Engineer: How does a small helical binder grip a surface where charged side chains, costly to pull out of water, lie among exposed hydrophobic ones? The target is a RhoGAP domain containing protein from Histomonas meleagridis.

Target sequence: MSINKAFSNFPSIFKRNETQPEPTPEPEKKEETIFGMDIHLLPVNDNGCPIFLPIVIDEIIKNANVQGLFRICGSHRVVQEIGHAALDPVKFVPPPDCHIHEYTSFLKQWLRSLPEPILTTEVVNTYYRKDDPKSVSETLMLLDPLNRRCIALIFKALKAILSKSSVNMMTFQNLDICFNLSFLQTDSPYQYKDDFDFEFFYSTLIKKLNKDGTDFIFDII

Starting 87-residue minibinder: MKDAKELYEAFFELIRERFDKEERGILIDIFDSQMYEYGIEPDEEFDQDLDELFESLFEGAKEDLKEDGLDYLVEKFDEALEEYKKR

The predicted pose of the binder on its target:
């Protein structure tokens, strides 16, 4: 007997979204994912964070010693399955065959799929000054609270990865290339550097997380 | 092309106007994974013309797309490369 091929569960919204009187109200298999959803439509936990996000971040932190985090691409099929599981308004249960590279790929796809960058363009253009650490804090405090809480969680994972760079071989330069394009929703990291210094932003935020960790997170959440 | 930055930029230019936002995200992830498999660091410089290396990364990305059942993107990808070569 042949090994069964894993099946991908893509949302069916693009294939046939029929309005005809189908015989059943039973939901079609949820081929849909959270990708492209407005961040404010996501189900949140008691801390005001998307239910999936703390779980995904914890898995990345637990696996911070793995090589190639955010650079090695996970299976697109599994990433779509994670995106589907993230729709659940009560509980996030990821697929059982999920490897860490699917979690990091999922996070990147989610960030890139948002209707606008999670670090929203208007707030950055209005308040951010790349050479002023106070402007980074002001930018973060003036973001929508949901976005700010998500960014804080995500940067905890980035910090864990960078703290183990001698083992995982991931450097700031690697993460700047492989993560930043999703975080800022840009097609080239080299074209925005005159207007936005991501490395300065990241370093200032990480310093604040290291110093004020729990207080920073709870004040935002 | 003399360094890894130029490889990334050539790839980004190839895909920027031909694919939508989600398709570009998939392609960027796969290309960066190919860069990793070749052991190419983001700041690496080379003594040679990188056109053959770029072609190899492109072919590797196509194989990954096929393995994920994204053959539709392979065809668009080949078309984009042909347009790029005309420049």
């Amino acid at each position: 007997m042949s090994i069964n091929k894993a099946f991908s569960n893509f949302p069916s919204i693009f294939k046939r979204n029929e309005t005809q009187p189908e015989p059943t109200p039973e939901p079609e298999k949820k081929e849909e994912t959270i990708f492209g959803m407005d961040i404010h439509l996501l189900p949140v936990n008691d801390n005001g964070c998307p239910i999936f996000l703390p779980i995904v971040i914890d898995e990345i932190i637990k696996n911070a010693n793995v090589q190639g985090l955010f650079r090695i691409c996970g299976s697109h099929r599994v990433v779509q399955e994670i995106g589907h599981a993230a729709l659940d308004p009560v509980k996030f249960v990821p697929p059982p065959d999920c490897h860490i590279h699917e979690y990091t790929s999922f996070l990147k796809q989610w960030l890139r799929s948002l209707p606008e960058p999670i670090l929203t363009t208007e707030v950055v253009n209005t308040y951010y000054r790349k050479d002023d650490p106070k402007s980074v804090s002001e930018t973060l405090m003036l973001l929508d609270p949901l976005n700010r809480r998500c960014i804080a969680l995500i940067f905890k994972a980035l910090k864990a990865i960078l703290s183990k760079s001698s083992v995982n071989m991931m450097t700031f330069q690697n993460l700047d290339i492989c993560f930043n394009l999703s975080f800022l929703q840009t097609d080239s990291p080299y074209q925005y550097k005159d207007d936005f210094d991501f490395e300065f932003f990241y370093s200032t935020l990480i310093k604040k997380l290291n110093k004020d960790g729990t207080d920073f997170i709870f004040d935002i959440i | 092309m003399k360094d890894a930055k130029e490889l990334y930029e050539a790839f980004f230019e190839l895909i920027r106007e031909r694919f939508d936002k989600e398709e570009r995200g998939i392609l960027i992830d796969i290309f960066d994974s190919q860069m990793y498999e070749y052991g190419i660091e983001p700041d690496e410089e080379f003594d040679q013309d990188l056109d053959e290396l770029f072609e190899s990364l492109f072919e590797g990305a196509k194989e990954d797309l096929k393995e994920d059942g994204l053959d539709y993107l392979v065809e668009k990808f080949d078309e984009a490369l042909e347009e790029y070569k005309k420049r």

Analyst: Every structure and binding outcome here is computed, and none is measured. Each variant is compared with the parent sequence, the best design so far, and its edits carry forward only if it is predicted to be better.

Engineer: Binder Ile30, in helix 2, grazes target Cys73. Would I30N make a poorer binder?

Analyst: No, it is predicted to be about as good. Asparagine grazes the same cysteine, suggesting that this marginal contact needn't be hydrophobic.

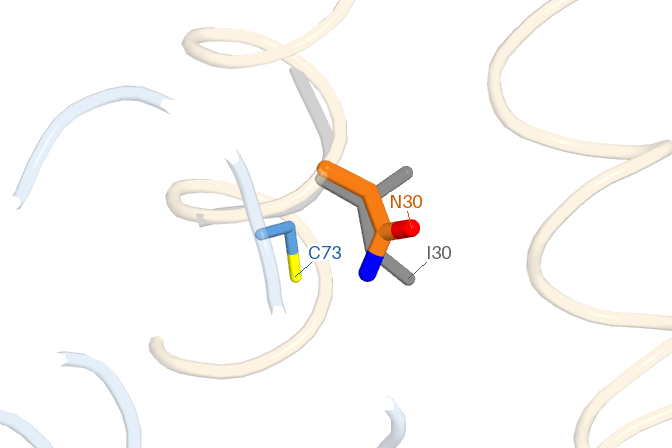
I30N beside target Cys73, with the old side chain gray, the new one orange and target residues blue. These views use one predicted model apiece and draw its polar contacts as dashes; a bond that most other predictions lack is treated as absent in the text.

Engineer: Binder Ile26 in helix 2 and Leu70 in helix 4 both rest against target His76. How does I26A with L70F change affinity?

Analyst: It is predicted to lower it sharply. Phe70 still meets the histidine, but Ala26 loses contact. Alanine may be too short or phenylalanine too bulky; the pair doesn't separate them.

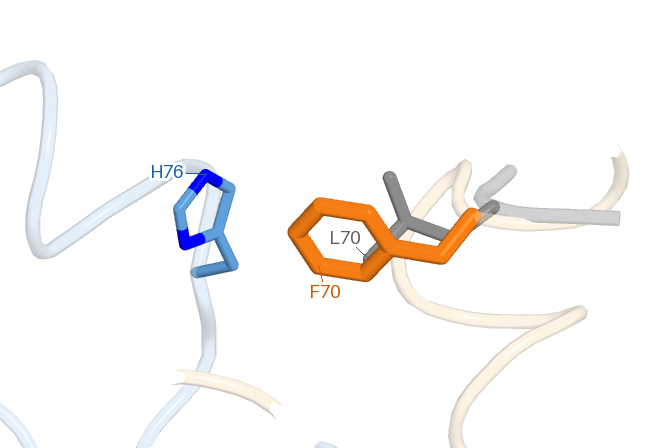
L70F near target His76, with the old binder overlaid on the new pose.

Engineer: In binder helix 2, Glu22 has no lasting contact, while Tyr36 lies against target Gly68, Arg71 and Ile72. Is E22M with Y36V an improvement or a regression?

Analyst: Neither; it is modelled on par. Val36 loses only the glycine contact, and Met22 reaches target Gln109 and Ser113. Gains may offset losses.

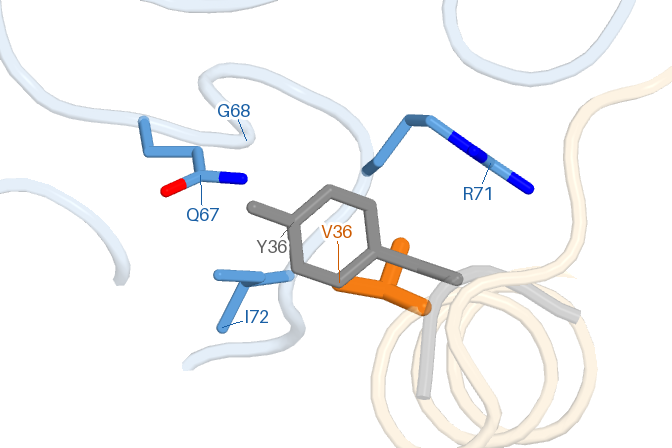
Y36V with target Gln67, Gly68, Arg71 and Ile72.

Engineer: Binder Ile28, in helix 2, skims target Arg112, Leu181 and Asp187. What follows from I28P together with L70F, again beside target His76?

Analyst: Decline, as predicted. Phe70 keeps the histidine contact, Pro28 skims only the leucine, and binder Lys21 loses a hydrogen bond to target Arg112's backbone. Proline may distort the helix, though L70F, shared by both losing variants, is also suspect.

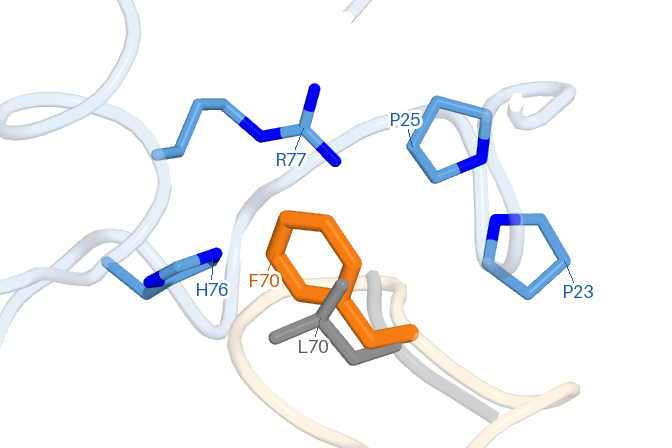
L70F near target His76 and Arg77, with the old binder overlaid on the new pose.

Engineer: In helix 2, binder Asp29 forms a salt bridge with target Lys108, and binder Tyr36 covers the target's Arg71 loop. Any binding benefit from D29T with Y36S?

Analyst: None; it is a large predicted liability. Thr29 meets target Cys73 and Ser36 hydrogen-bonds to target Arg71, but these probably cannot replace the salt bridge and the ring's broad packing. Binder Arg24 also ends up near target Arg112, a like charge.

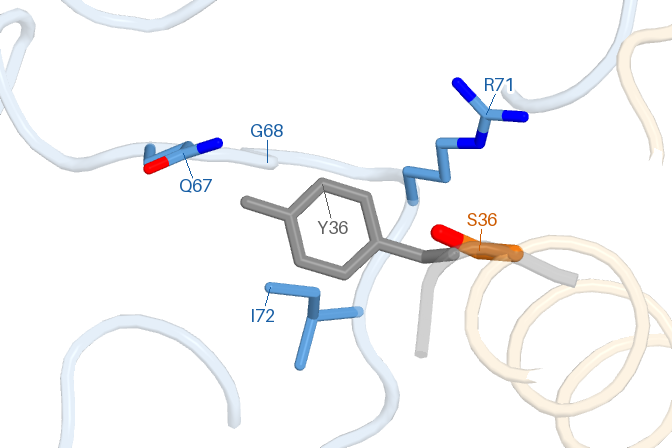
Y36S with target Gln67, Gly68, Arg71 and Ile72.

Engineer: Binder loop residue Glu41 hydrogen-bonds to target Asn174, and binder Leu70 touches target His76. How does E41L with L70N fare?

Analyst: About equally in the predictions. Leu41 brushes target Arg71, and Asn70 has no stable contact. Binder Asp29 now hydrogen-bonds to target His76, perhaps compensating.

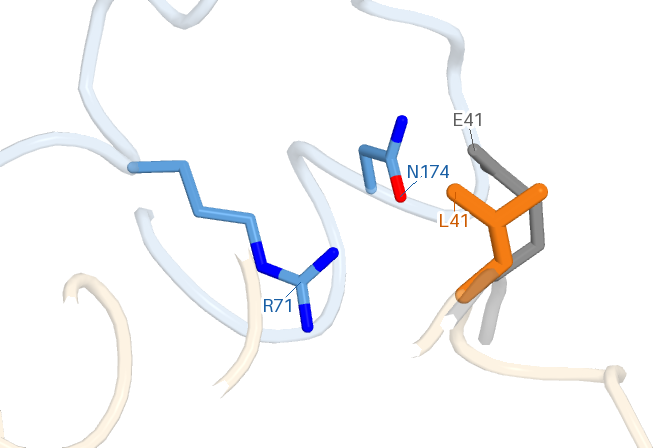
E41L with target Arg71 and Asn174.

Engineer: Binder Asp43, in the same loop, has no lasting contact. Suppose D43Y were present. Would binding be poorer?

Analyst: No, it is predicted to be better, and D43Y enters the parent sequence. Tyr43 lies against target Gln173 and Tyr190 and hydrogen-bonds to target Asp176 and Lys193. A large ring with a polar tip seems to suit this mixed patch.

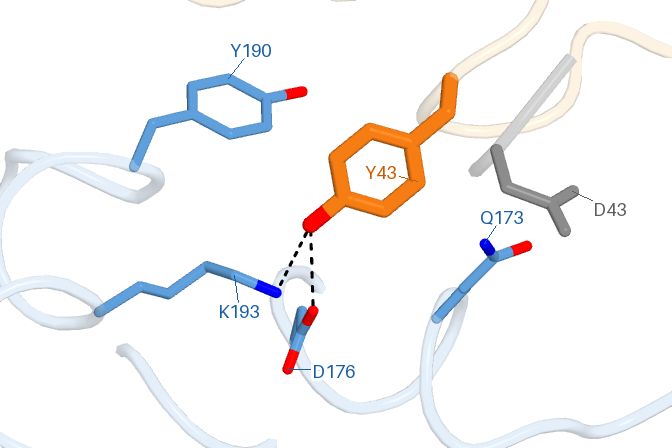
D43Y with target Gln173, Asp176, Tyr190 and Lys193.

Engineer: Binder Tyr8, in helix 1, hydrogen-bonds to target Arg71 and touches target Ile177 and Tyr190. Binder Asp32, in helix 2, salt-bridges that arginine and meets that isoleucine. How does Y8R with D32W change affinity?

Analyst: The predictions lower it. Trp32 contacts target Ile177 and Cys178, while Arg8 scarcely reaches the isoleucine. Lost tyrosine packing, tryptophan's bulk or a more positive charge near target Arg71 could each contribute.

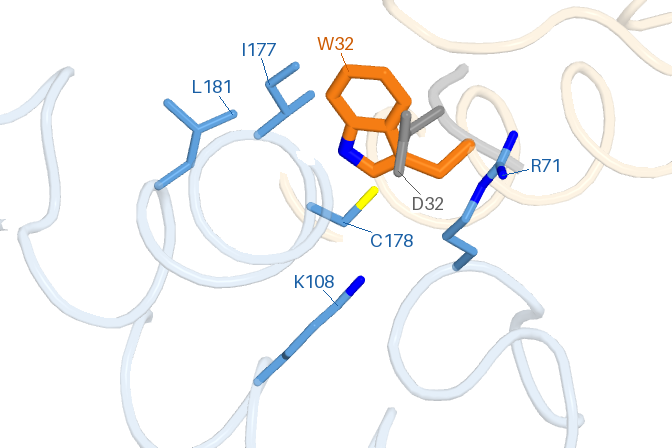
D32W with target Arg71, Lys108, Ile177, Cys178 and Leu181.

Engineer: Binder Lys5, in helix 1, leans on target Tyr190. Is K5E an improvement or a regression?

Analyst: Neither, as modelled. Glu5 keeps that contact, so charge seems secondary here. Binder Tyr8 and Asp32 lose their polar bonds to target Arg71, which suggests those bonds are replaceable.

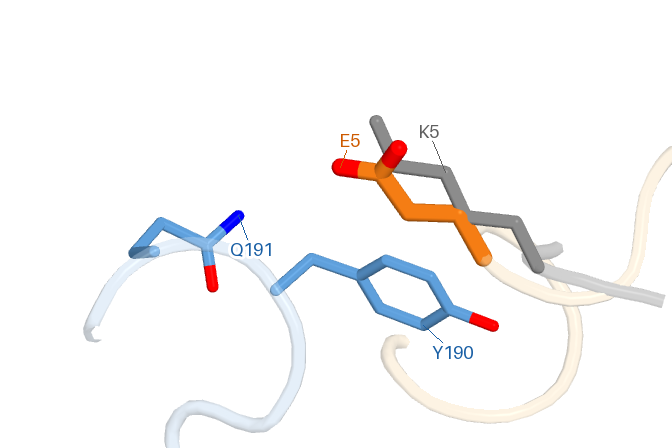
K5E with target Tyr190 and Gln191.

Engineer: Binder loop residue Pro42 touches target Gln173 and Ile177, and its backbone hydrogen-bonds to target Tyr190, in the patch binder Tyr43 covers. What is the effect of P42T with Y43H?

Analyst: None is predicted. Both new residues make only glancing contacts. New packing elsewhere, including binder Tyr8 against target Pro189, may compensate, but the contacts don't clearly explain the tie.

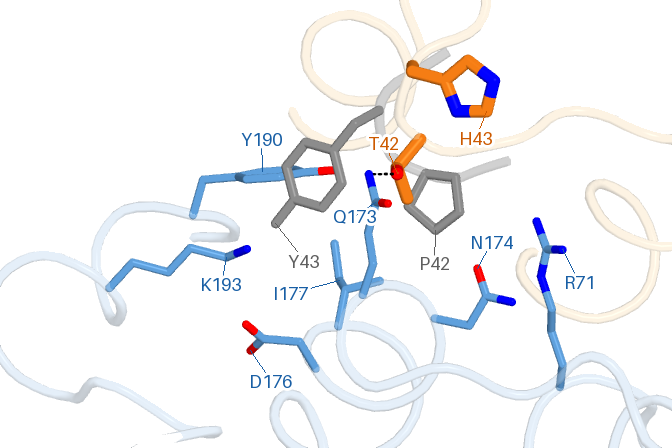
P42T and Y43H with target Gln173, Asp176, Ile177, Tyr190 and Lys193.

Engineer: Binder Ser56 and Glu59, in helix 3, make no stable contact. Any benefit from S56Q with E59L?

Analyst: No predicted benefit, and no harm. Neither replacement engages the target, so both probably lie outside the interface.

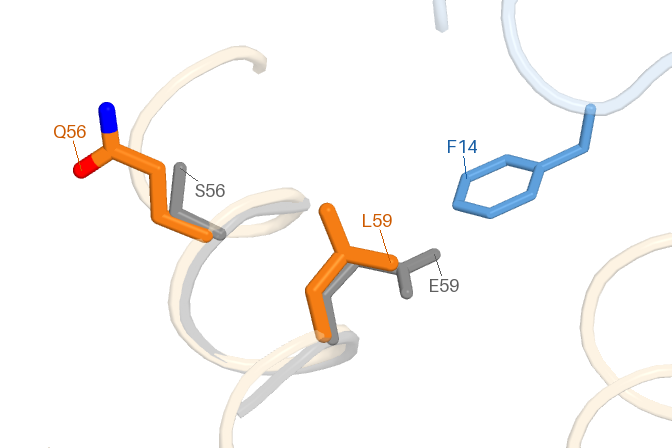
S56Q and E59L with target Phe14, the old binder overlaid on the new pose.

Engineer: Binder Gln34, in helix 2, just brushes target Lys5. How does Q34P fare?

Analyst: Far worse in the predictions. Pro34 grazes target Ile13, which explains little. Proline lacks the backbone hydrogen used in helical bonding, so it probably disturbs the helix carrying much of the interface.

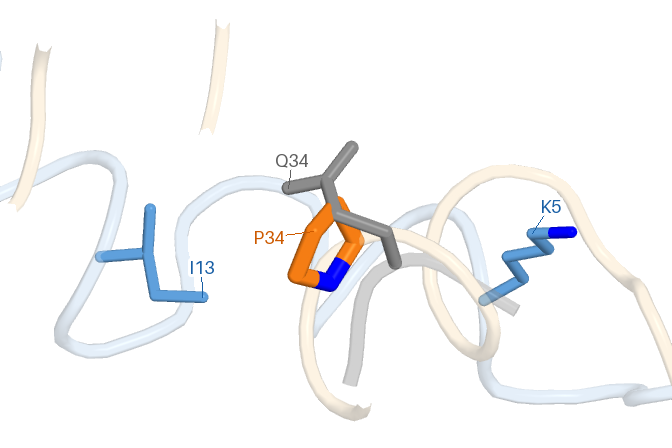
Q34P with target Lys5 and Ile13.

Engineer: Binder Glu37, in helix 2, skims target Ile3, Asn4 and Lys5. Would E37Q make a poorer binder?

Analyst: No, it is expected to be about as good. Those faint contacts disappear, so they likely add little.

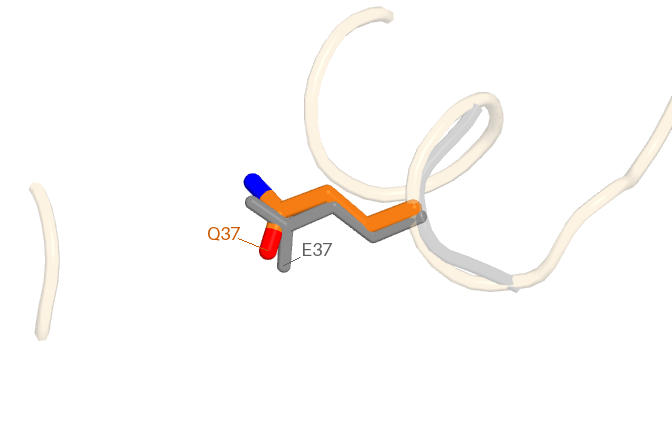
E37Q with the old binder overlaid on the new pose and no target residue near enough to draw.

Engineer: Next along that helix, Tyr38 grazes target Lys5. How does Y38W change affinity?

Analyst: Predicted affinity is about unchanged. Trp38 finds no lasting partner, so its larger ring apparently goes unused.

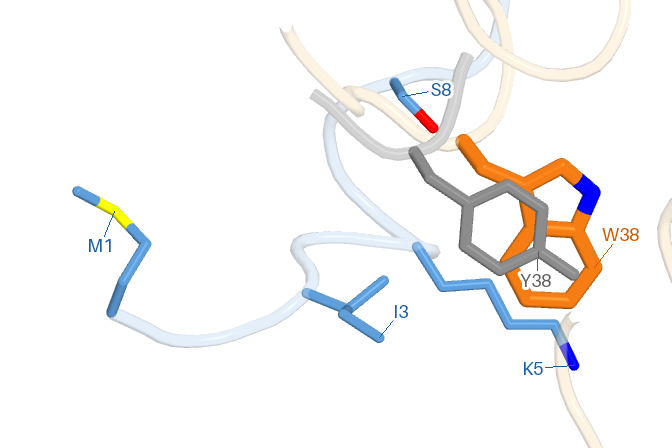
Y38W with target Met1, Ile3, Lys5 and Ser8.

Engineer: In helix 2, binder Ile28 skims target Leu181 and Asp187, while binder Ser33 touches target Cys73 and hydrogen-bonds to its backbone. Is I28F with S33Q an improvement or a regression?

Analyst: A predicted improvement, so both join the parent sequence. Phe28 settles against target Leu181 and Pro189. Gln33 keeps serine's interactions and adds target Ile72. Both larger side chains plausibly fill space beside nonpolar residues, but neither can be credited alone.

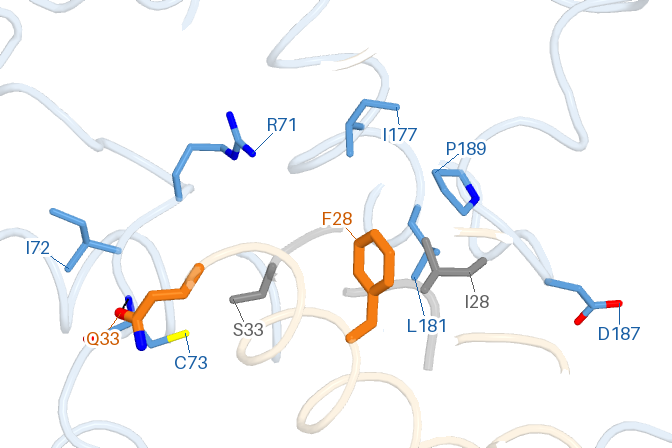
I28F and S33Q with target Ile72, Cys73, Leu181, Asp187 and Pro189.

Engineer: Binder Glu17, in helix 1, has no stable contact. What is the effect of E17N?

Analyst: None, by the predictions. Asn17 likewise stays unengaged, which is probably why.

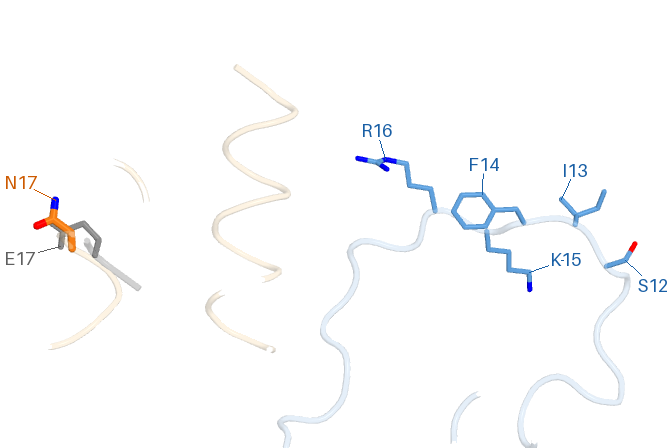
E17N with target Ser12 through Arg16.

Engineer: Binder Phe12, in helix 1, meets target Asp187 and Ser188, and binder Tyr36 still covers target Gly68, Arg71 and Ile72. Any benefit from F12Y with Y36F?

Analyst: Neither benefit nor harm is predicted. Both rings keep their partners, suggesting that the hydroxyl matters little at either position.

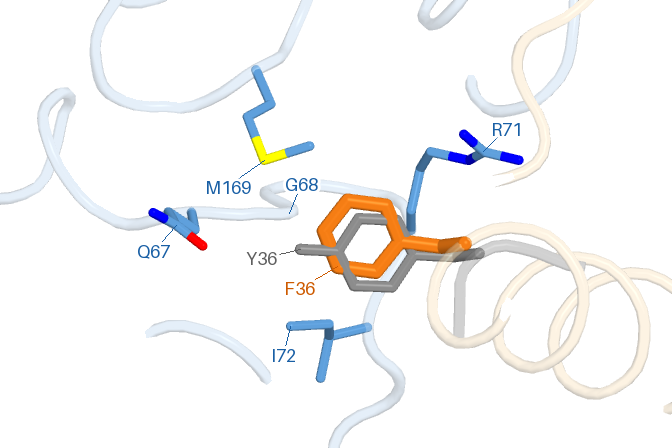
Y36F with target Gln67, Gly68, Arg71, Ile72 and Met169.

Engineer: Which design is best overall?

Analyst: The one carrying I28F, S33Q and D43Y. It is predicted to bind better than the start, with a confidently modelled interface.

Final sequence: MKDAKELYEAFFELIRERFDKEERGILFDIFDQQMYEYGIEPYEEFDQDLDELFESLFEGAKEDLKEDGLDYLVEKFDEALEEYKKR

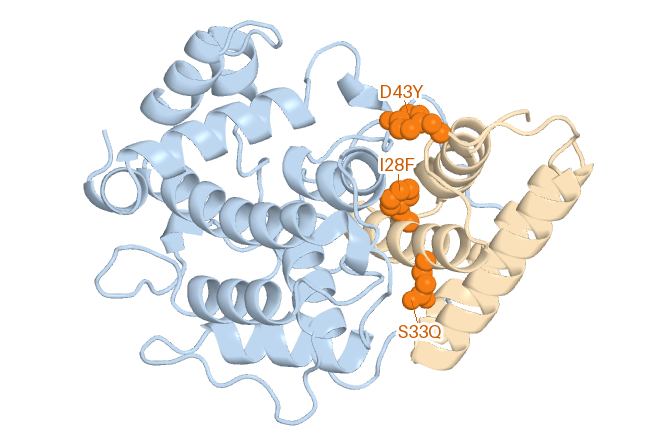
The final complex, target pale blue and binder pale orange, with the I28F, S33Q and D43Y side chains as orange spheres.

Engineer: What does this target want from a binder?

Analyst: The predictions favor an intact helix 2 that combines packing with acidic residues. In the final model, binder Asp29 pairs with target Lys108 and Arg112, and binder Asp32 with target Arg71. Binder Phe28, against target Leu181 and Pro189, is favored together with Gln33, against target Ile72 and Cys73. Binder position 36 accepts tyrosine, phenylalanine or valine in the combinations tried, suggesting a need for nonpolar surface.

Around that core, the favored design has binder Tyr8 and Tyr43 against target Tyr190, an aromatic ring at binder position 12, and binder Ile26 and Leu70 against target His76. Peripheral edits at binder positions 17, 37, 38, 56 and 59 make little difference.

The predictions disfavor proline in helix 2, even where contact is faint. They also disfavor shrinking Ile26 while enlarging Leu70, replacing Asp29 and Tyr36 with small neutral polar residues, and combining Y8R with D32W, though blame within each pair remains unresolved.